Target, an SprT-like domain-containing protein from Candidatus Falkowbacteria: MIINQEEFVKILFARVCAILAHPELQLRFIKRQGSKSATRFVKGYINLKTKIIGLDIYTPKRLKPKSANGLIRTICHEVAHLQKPPFRQRYRGHLIFRQHFPVFYRQVTRNVNKIKKDKVLHSYFQK

Starting antibody Fv: VH: QVQLQQSGPEVVKPGASVKMSCKASGYTFTSYYMHWVRQKPGQGLDWIGYIDPKNGVTDYDEKFKGKATLTSDTSTSTAYMELSSLRSEDTAVYYCARSQFQDSPKFAFGYWGQGTLVTVSS VL: DIVMTQSPDSLAVSLGERVTMNCKSSQSLYKSRAKMDFLAWYQQKPGQSPKLLIYWADTRASGVPDRFSGSGSGTDFTLTISSVQAEDVAVYYCQQYANGYTFGGGTKLEIK

Co-folded model of the target and the binder:
Amino acid sequence: MIINQEEFVKILFARVCAILAHPELQLRFIKRQGSKSATRFVKGYINLKTKIIGLDIYTPKRLKPKSANGLIRTICHEVAHLQKPPFRQRYRGHLIFRQHFPVFYRQVTRNVNKIKKDKVLHSYFQK
Amino acid sequence: QVQLQQSGPEVVKPGASVKMSCKASGYTFTSYYMHWVRQKPGQGLDWIGYIDPKNGVTDYDEKFKGKATLTSDTSTSTAYMELSSLRSEDTAVYYCARSQFQDSPKFAFGYWGQGTLVTVSS
Amino acid sequence: DIVMTQSPDSLAVSLGERVTMNCKSSQSLYKSRAKMDFLAWYQQKPGQSPKLLIYWADTRASGVPDRFSGSGSGTDFTLTISSVQAEDVAVYYCQQYANGYTFGGGTKLEIK
Repeated sequence: MIINQEEFVKILFARVCAILAHPELQLRFIKRQGSKSATRFVKGYINLKTKIIGLDIYTPKRLKPKSANGLIRTICHEVAHLQKPPFRQRYRGHLIFRQHFPVFYRQVTRNVNKIKKDKVLHSYFQK
Repeated sequence: QVQLQQSGPEVVKPGASVKMSCKASGYTFTSYYMHWVRQKPGQGLDWIGYIDPKNGVTDYDEKFKGKATLTSDTSTSTAYMELSSLRSEDTAVYYCARSQFQDSPKFAFGYWGQGTLVTVSS
Repeated sequence: DIVMTQSPDSLAVSLGERVTMNCKSSQSLYKSRAKMDFLAWYQQKPGQSPKLLIYWADTRASGVPDRFSGSGSGTDFTLTISSVQAEDVAVYYCQQYANGYTFGGGTKLEIK
């Protein structure tokens, strides 16, 4: 039986979140309008209040299915925002919002390494 | 914590219909498929069908088409199954069971209700 | 239609013994894109509803003791209890969810 991109990503998301001990996270797909002029595309996001991760599951211009490797890395990145939450910092008289910092990136790496050890998902990282 | 509370036991006569309920709590009702399973006395498990509470889409095992009707009410987070034209061989415990993960029926059944006993006797 | 066959129908063992039980499907449960077998194991203790033990053939559900393990791929699957406890008295069902939903006939585990 053929598994389409949406069904595949739902299964992938469920397994990744279970491995990362966050099975409560919910998935939404980012809808694309096929914009020809767009130069920025959001790979994914997380809403920390609602516990929703949004994913873009097709490539920007060609609208091809994104690879499992790329999707896993995006999920690991978004889960890291839950694990190492953003904070506000005063810098030169301004309040700035820090989302991406050294500790955060180390958490992303730990998440990816955890997936690489999974008996099923490790195969998406083989060369 | 996820809970599925099913309605109480039913004793009915042959030819009757029964409608049972499965009230969900502890999760977002519309995000997970709800399955129904039959277990006849002393026997194994038979899948009946599922409903997607988000849109009301259902699917049934062939032998339950025309026998079972699955519905849901999102305002009360309750799934329903109606069984029609009951016969003695329909005597069984009927379970509701939630899909383990969200937005697809293609997962195992992670949470089960306590079951509703339906007894069909003359 | 996928047929699920469990064996044995029943077995009785002493406390602390290792137990294996088998489940065979008439068709492969392996999905090559997902790289997983769509096979689950459930425990049903007397008078209780089923409880999910194992999914994707070898993954323990949350809260399931380490003595339970699942193995196999394709058409042949095994549930193992490494050291049987008194509370493990139950009927064990396998289930495919690769194409439709089909349960095996069950294996009854008793303590001598």

Numbering is sequential along each chain. H: and L: mark the antibody's heavy and light chains, and unprefixed residues belong to the target.

The site centres on the helical face bearing Glu7, Phe8, Lys10, Ile11, Ala14 and Arg15. It extends to the N-terminal Met1 and Ile3, a loop and strand from Pro23 to Leu27, and a C-terminal patch from Lys119 to Tyr124. All structures and binding outcomes are computed, and none has been tested experimentally. Each mutant is built on, and compared with, the parent sequence, meaning the best design so far.

## Mutant 1

H:Asp103Gly in CDR-H3 is paired with L:Lys31Ile in CDR-L1. H:Asp103 lies against Lys10 and hydrogen-bonds to it through its own backbone, while L:Lys31 contacts Ile3. Following these mutations, the antibody is predicted to bind more strongly, and this mutant becomes the parent sequence.

H:Gly103 keeps the hydrogen bond, which needs no side chain. L:Ile31 still meets Ile3, and L:Ala98 gains contact with Met1. Isoleucine may suit the nonpolar N-terminus better than lysine does, but the contributions of the two mutations cannot be separated.

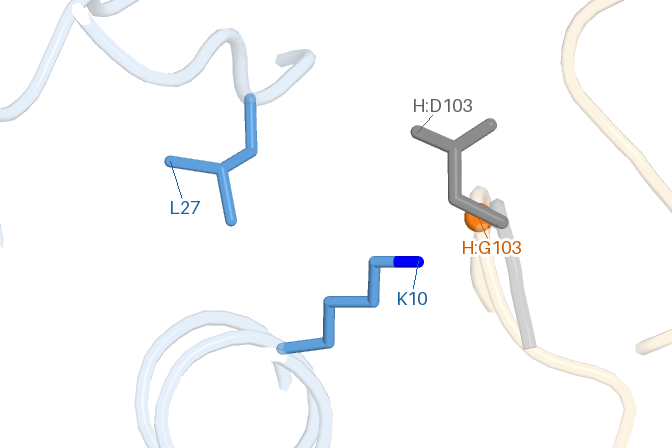
H:Asp103Gly beside Lys10 and Leu27, with the old side chain in gray, the new one in orange and target residues in blue. These views use one predicted model apiece and draw its polar contacts as dashes; only those that persist from model to model count as bonds in the text.

## Mutant 2

H:Gly103Arg and L:Ile31Glu put charges at the backbone link to Lys10 and the contact with Ile3. The antibody bearing both is predicted to bind about as well as the parent sequence, which is retained.

H:Arg103 preserves the backbone bond, and L:Glu31 touches Met1 and Ile3. H:Tyr32 and H:Gln102 gain hydrogen bonds to Gln26 and the Leu27 backbone, respectively, while L:Arg33 and L:Asn99 lose some of their hold on the N-terminus. These shifts may cancel, and neither mutated position seems to require an uncharged residue.

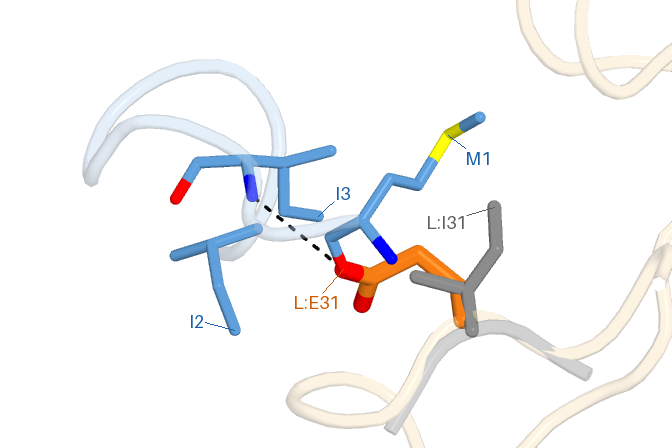
L:Ile31Glu beside Met1, Ile2 and Ile3.

## Mutant 3

H:Ser104Arg and H:Phe107Asn both alter CDR-H3, where the serine rests on Lys10 and the phenylalanine covers Ile11 and Ala14. Modelling places this mutant below the parent sequence, and it is dropped.

H:Arg104 reaches Lys10 and Ile11, but H:Asn107 makes no lasting contact, and L:Arg33 loses its bonds to the backbone of Ile3 and Asn4. Uncovering the hydrophobic helix face is a plausible cost, although placing arginine beside Lys10 could also contribute.

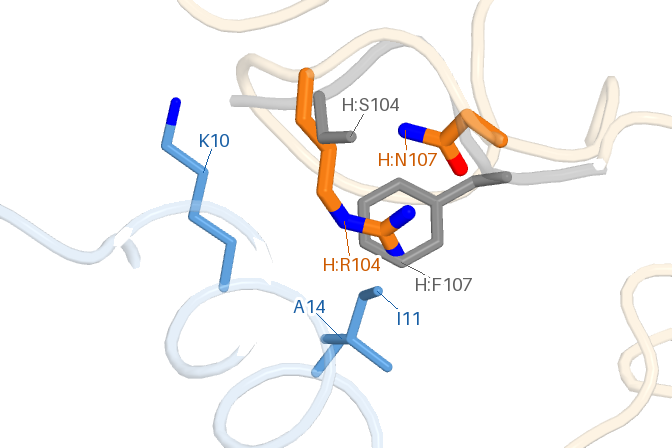
H:Ser104Arg and H:Phe107Asn beside Lys10, Ile11 and Ala14.

## Mutant 4

L:Ile31Thr and L:Asn99Gly shorten side chains that contact Ile3 and Met1, respectively. The predicted result is that binding deteriorates, so neither is kept.

L:Thr31 touches Met1 instead of Ile3, L:Gly99 has no stable partner, and L:Met36 picks up Ile11. Thinner coverage of the N-terminus may be responsible, though the fault cannot be assigned to either mutation alone.

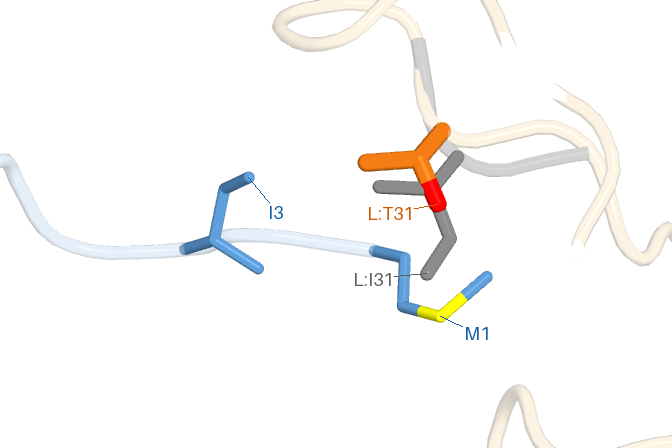
L:Ile31Thr beside Met1 and Ile3.

## Mutant 5

H:Lys54Glu reverses a CDR-H2 charge that sits near the similarly charged Arg28. The mutation leaves predicted binding essentially as it is and is not adopted.

H:Glu54 forms no persistent contact with the target. The original repulsion is probably mild at this peripheral position.

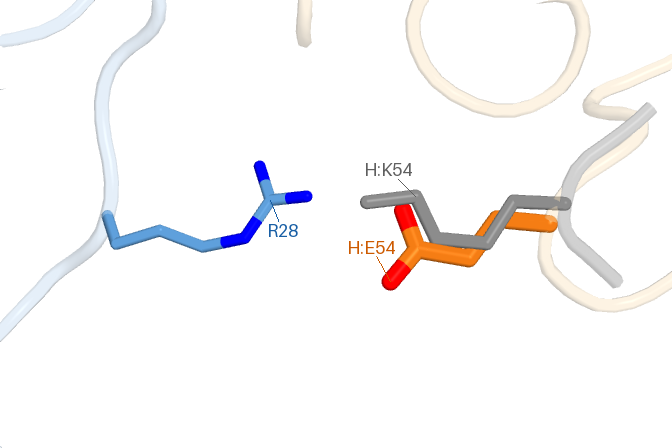
H:Lys54Glu near Arg28.

## Mutant 6

H:Ser31Leu replaces a CDR-H1 serine hydrogen-bonded to Gln26, and H:Ser104Asn replaces the serine against Lys10. Following these mutations, the antibody is expected to bind about as strongly as before, and the parent sequence stands.

H:Leu31 trades the hydrogen bond for packing against Gln26. H:Asn104 stays on Lys10 and bonds to the Glu7 backbone, while L:Arg33 loses its bond to Asn4. The exchanges appear to balance.

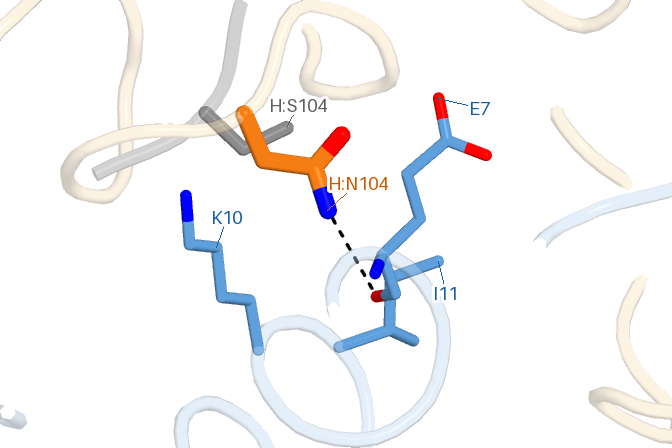
H:Ser104Asn beside Glu7, Lys10 and Ile11.

## Mutant 7

H:Phe107Asp substitutes a carboxylate for the ring over Ile11 and Ala14. The antibody bearing it is predicted to bind less well than the parent sequence and is set aside.

H:Asp107 fails to engage the target, and L:Arg33 again loses its bonds to the Ile3 and Asn4 backbone. This single mutation echoes mutant 3, suggesting that a small polar side chain cannot replace the ring on this nonpolar patch.

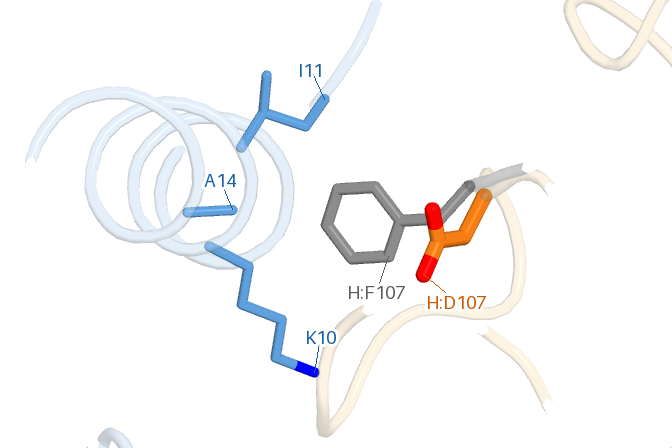
H:Phe107Asp beside Lys10, Ile11 and Ala14.

## Mutant 8

L:Arg33Lys alters a well-connected CDR-L1 residue. The arginine hydrogen-bonds to Gln5 and the backbone of Ile3 and Asn4, lies against Ile3 and Phe8, and bonds to Tyr124 through its own backbone. Modelling places the mutant roughly level with the parent sequence, which keeps its arginine.

L:Lys33 retains the packing and the Tyr124 bond but none of the N-terminal hydrogen bonds. Those bonds therefore seem dispensable, which makes their loss a less likely explanation for mutants 3 and 7.

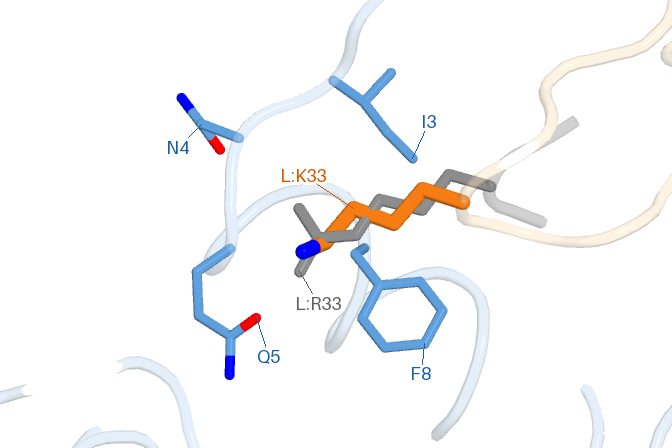
L:Arg33Lys beside Ile3, Asn4, Gln5 and Phe8.

## Mutant 9

H:Ser104Ala removes the hydroxyl from the residue resting on Lys10. In the prediction, binding holds steady, and the mutation is not carried forward.

H:Ala104 makes the same contact, so the hydroxyl apparently adds little.

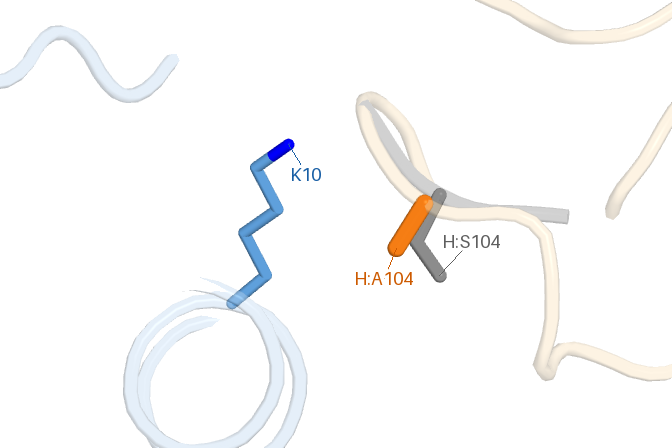
H:Ser104Ala beside Lys10.

## Mutant 10

H:Gln102Ser shortens a CDR-H3 side chain that lies against Gln26. The mutation strengthens predicted binding, and this mutant becomes the parent sequence.

H:Ser102 only grazes Leu25, Gln26 and Leu27, so new contacts do not explain the gain. A smaller residue may let the loop settle more easily beside the strand.

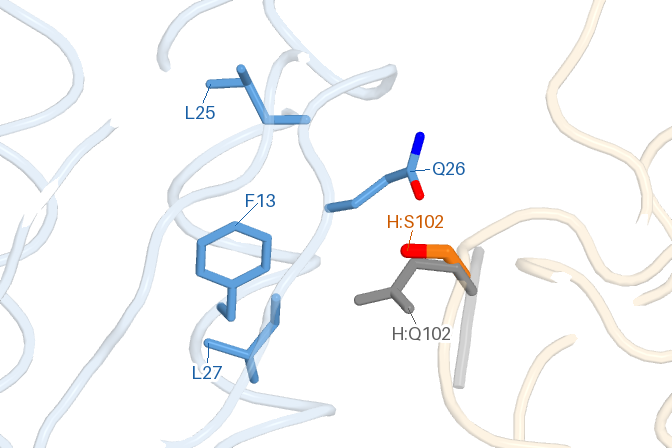
H:Gln102Ser beside Phe13, Leu25, Gln26 and Leu27.

## Mutant 11

H:Ser31Glu is combined with L:Thr59Ser in CDR-L2. H:Ser31 touches and hydrogen-bonds to Gln26, whereas L:Thr59 just brushes Arg15. Following these mutations, predicted binding is about as strong as before, and neither is retained.

H:Glu31 keeps the Gln26 contact and exchanges the hydrogen bond for a salt bridge to Arg28, while L:Ser59 remains marginal. A salt bridge at the edge of the site may do little more than repay the lost bond and the displaced water.

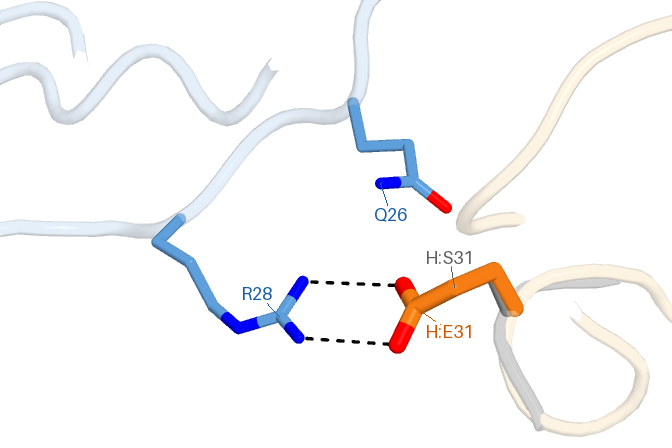
H:Ser31Glu beside Gln26 and Arg28.

## Mutant 12

L:Thr59Asn places an amide where threonine scarcely reaches Arg15. The antibody bearing it is expected to bind about as well as the parent sequence, which is unchanged.

L:Asn59 hydrogen-bonds to Arg15, but water probably serves that arginine equally well.

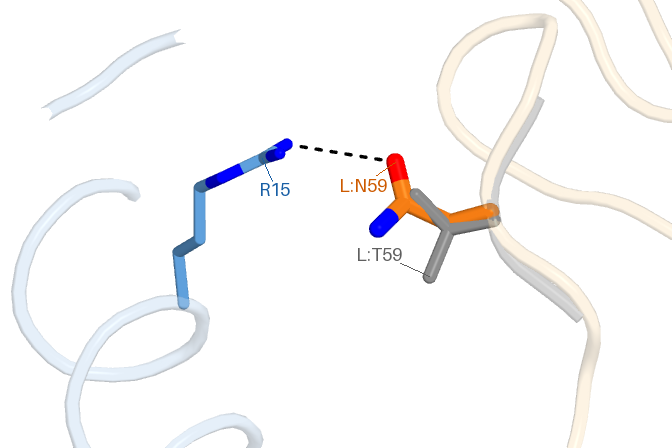
L:Thr59Asn beside Arg15.

## Mutant 13

L:Met36Trp enlarges the CDR-L1 residue lying against Arg15 and Val120. Modelling places this mutant far below the parent sequence, and it is discarded.

L:Trp36 keeps both contacts and adds Ile11, Leu12 and Leu121, yet the extra contact brings no benefit. The rigid indole is probably too bulky for a space between helices that flexible methionine fits.

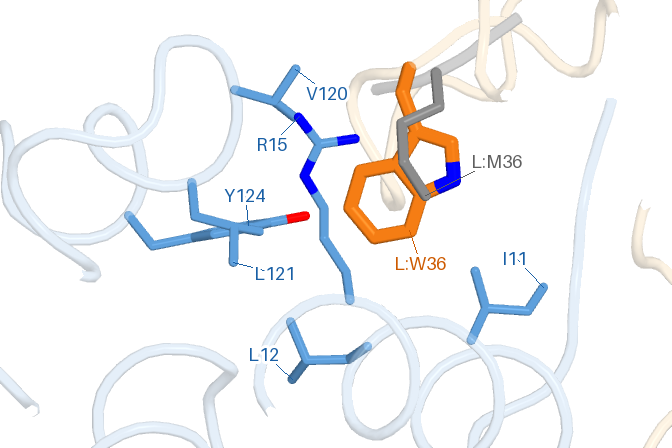
L:Met36Trp among Ile11, Leu12, Arg15, Val120, Leu121 and Tyr124.

## Mutant 14

L:Ala34Val adds two methyl groups to a CDR-L1 residue only loosely in touch with Ile3, Phe8, Ile11 and Val120. Predicted binding holds steady, and the parent sequence keeps its alanine.

L:Val34 sits against Phe8 and Ile11. There appears to be room for modest hydrophobic growth, but little reward for it.

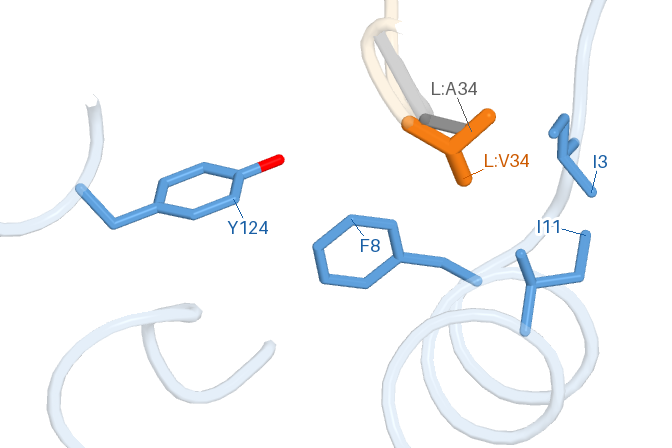
L:Ala34Val beside Ile3, Phe8, Ile11 and Tyr124.

## Mutant 15

H:Thr28Pro and H:Tyr32Phe alter CDR-H1, where the threonine skims Gln26 and the tyrosine skims Pro23 and Glu24. Together they leave predicted binding about as it is, and they are not adopted.

H:Pro28 packs against Gln26, while H:Phe32 remains at the fringe of Glu24. Neither original hydroxyl seems important.

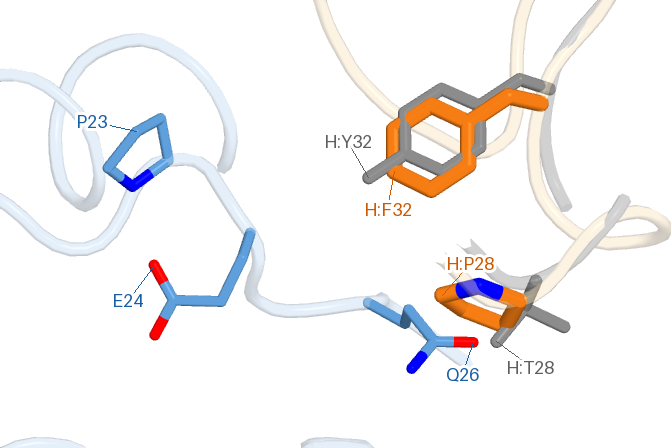
H:Thr28Pro and H:Tyr32Phe beside Pro23, Glu24 and Gln26.

## Final design

The best design overall is mutant 10: VH: QVQLQQSGPEVVKPGASVKMSCKASGYTFTSYYMHWVRQKPGQGLDWIGYIDPKNGVTDYDEKFKGKATLTSDTSTSTAYMELSSLRSEDTAVYYCARSQFSGSPKFAFGYWGQGTLVTVSS VL: DIVMTQSPDSLAVSLGERVTMNCKSSQSLYISRAKMDFLAWYQQKPGQSPKLLIYWADTRASGVPDRFSGSGSGTDFTLTISSVQAEDVAVYYCQQYANGYTFGGGTKLEIK

It carries H:Gln102Ser, H:Asp103Gly and L:Lys31Ile. Its interface is modelled with confidence, and it is predicted to bind far better than the starting antibody.

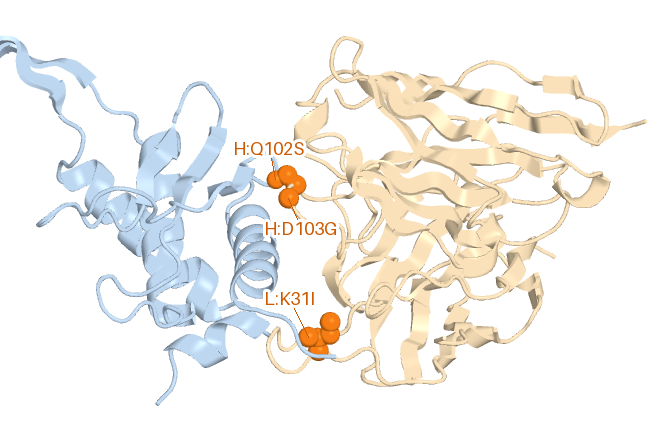
The final complex, with the target in pale blue, the antibody in pale orange and the side chains that differ from the start as orange spheres.

The predictions favor well-fitted hydrophobic coverage of the central helix. H:Phe107 covers Ile11 and Ala14, flanked by H:Phe101, L:Phe38 and L:Trp56, while flexible L:Met36 fits against Arg15 and Val120. The long side chain of L:Arg33, or a lysine in its place, lies along Ile3 and Phe8, and L:Ile31 and L:Asn99 cover the N-terminus. L:Lys35 bonds to Ser123 and L:Asp58 pairs with Lys119, though these two and the flanking aromatics are untested by mutation.

In CDR-H3, the predictions favor serine over glutamine at H:102, and H:103 holds Lys10 through its backbone with varied side chains. Added polar contacts to Arg15 or Arg28 bring no predicted gain. The changes to avoid are small polar residues at H:107, tryptophan at L:36, and shortening L:31 and L:99 together.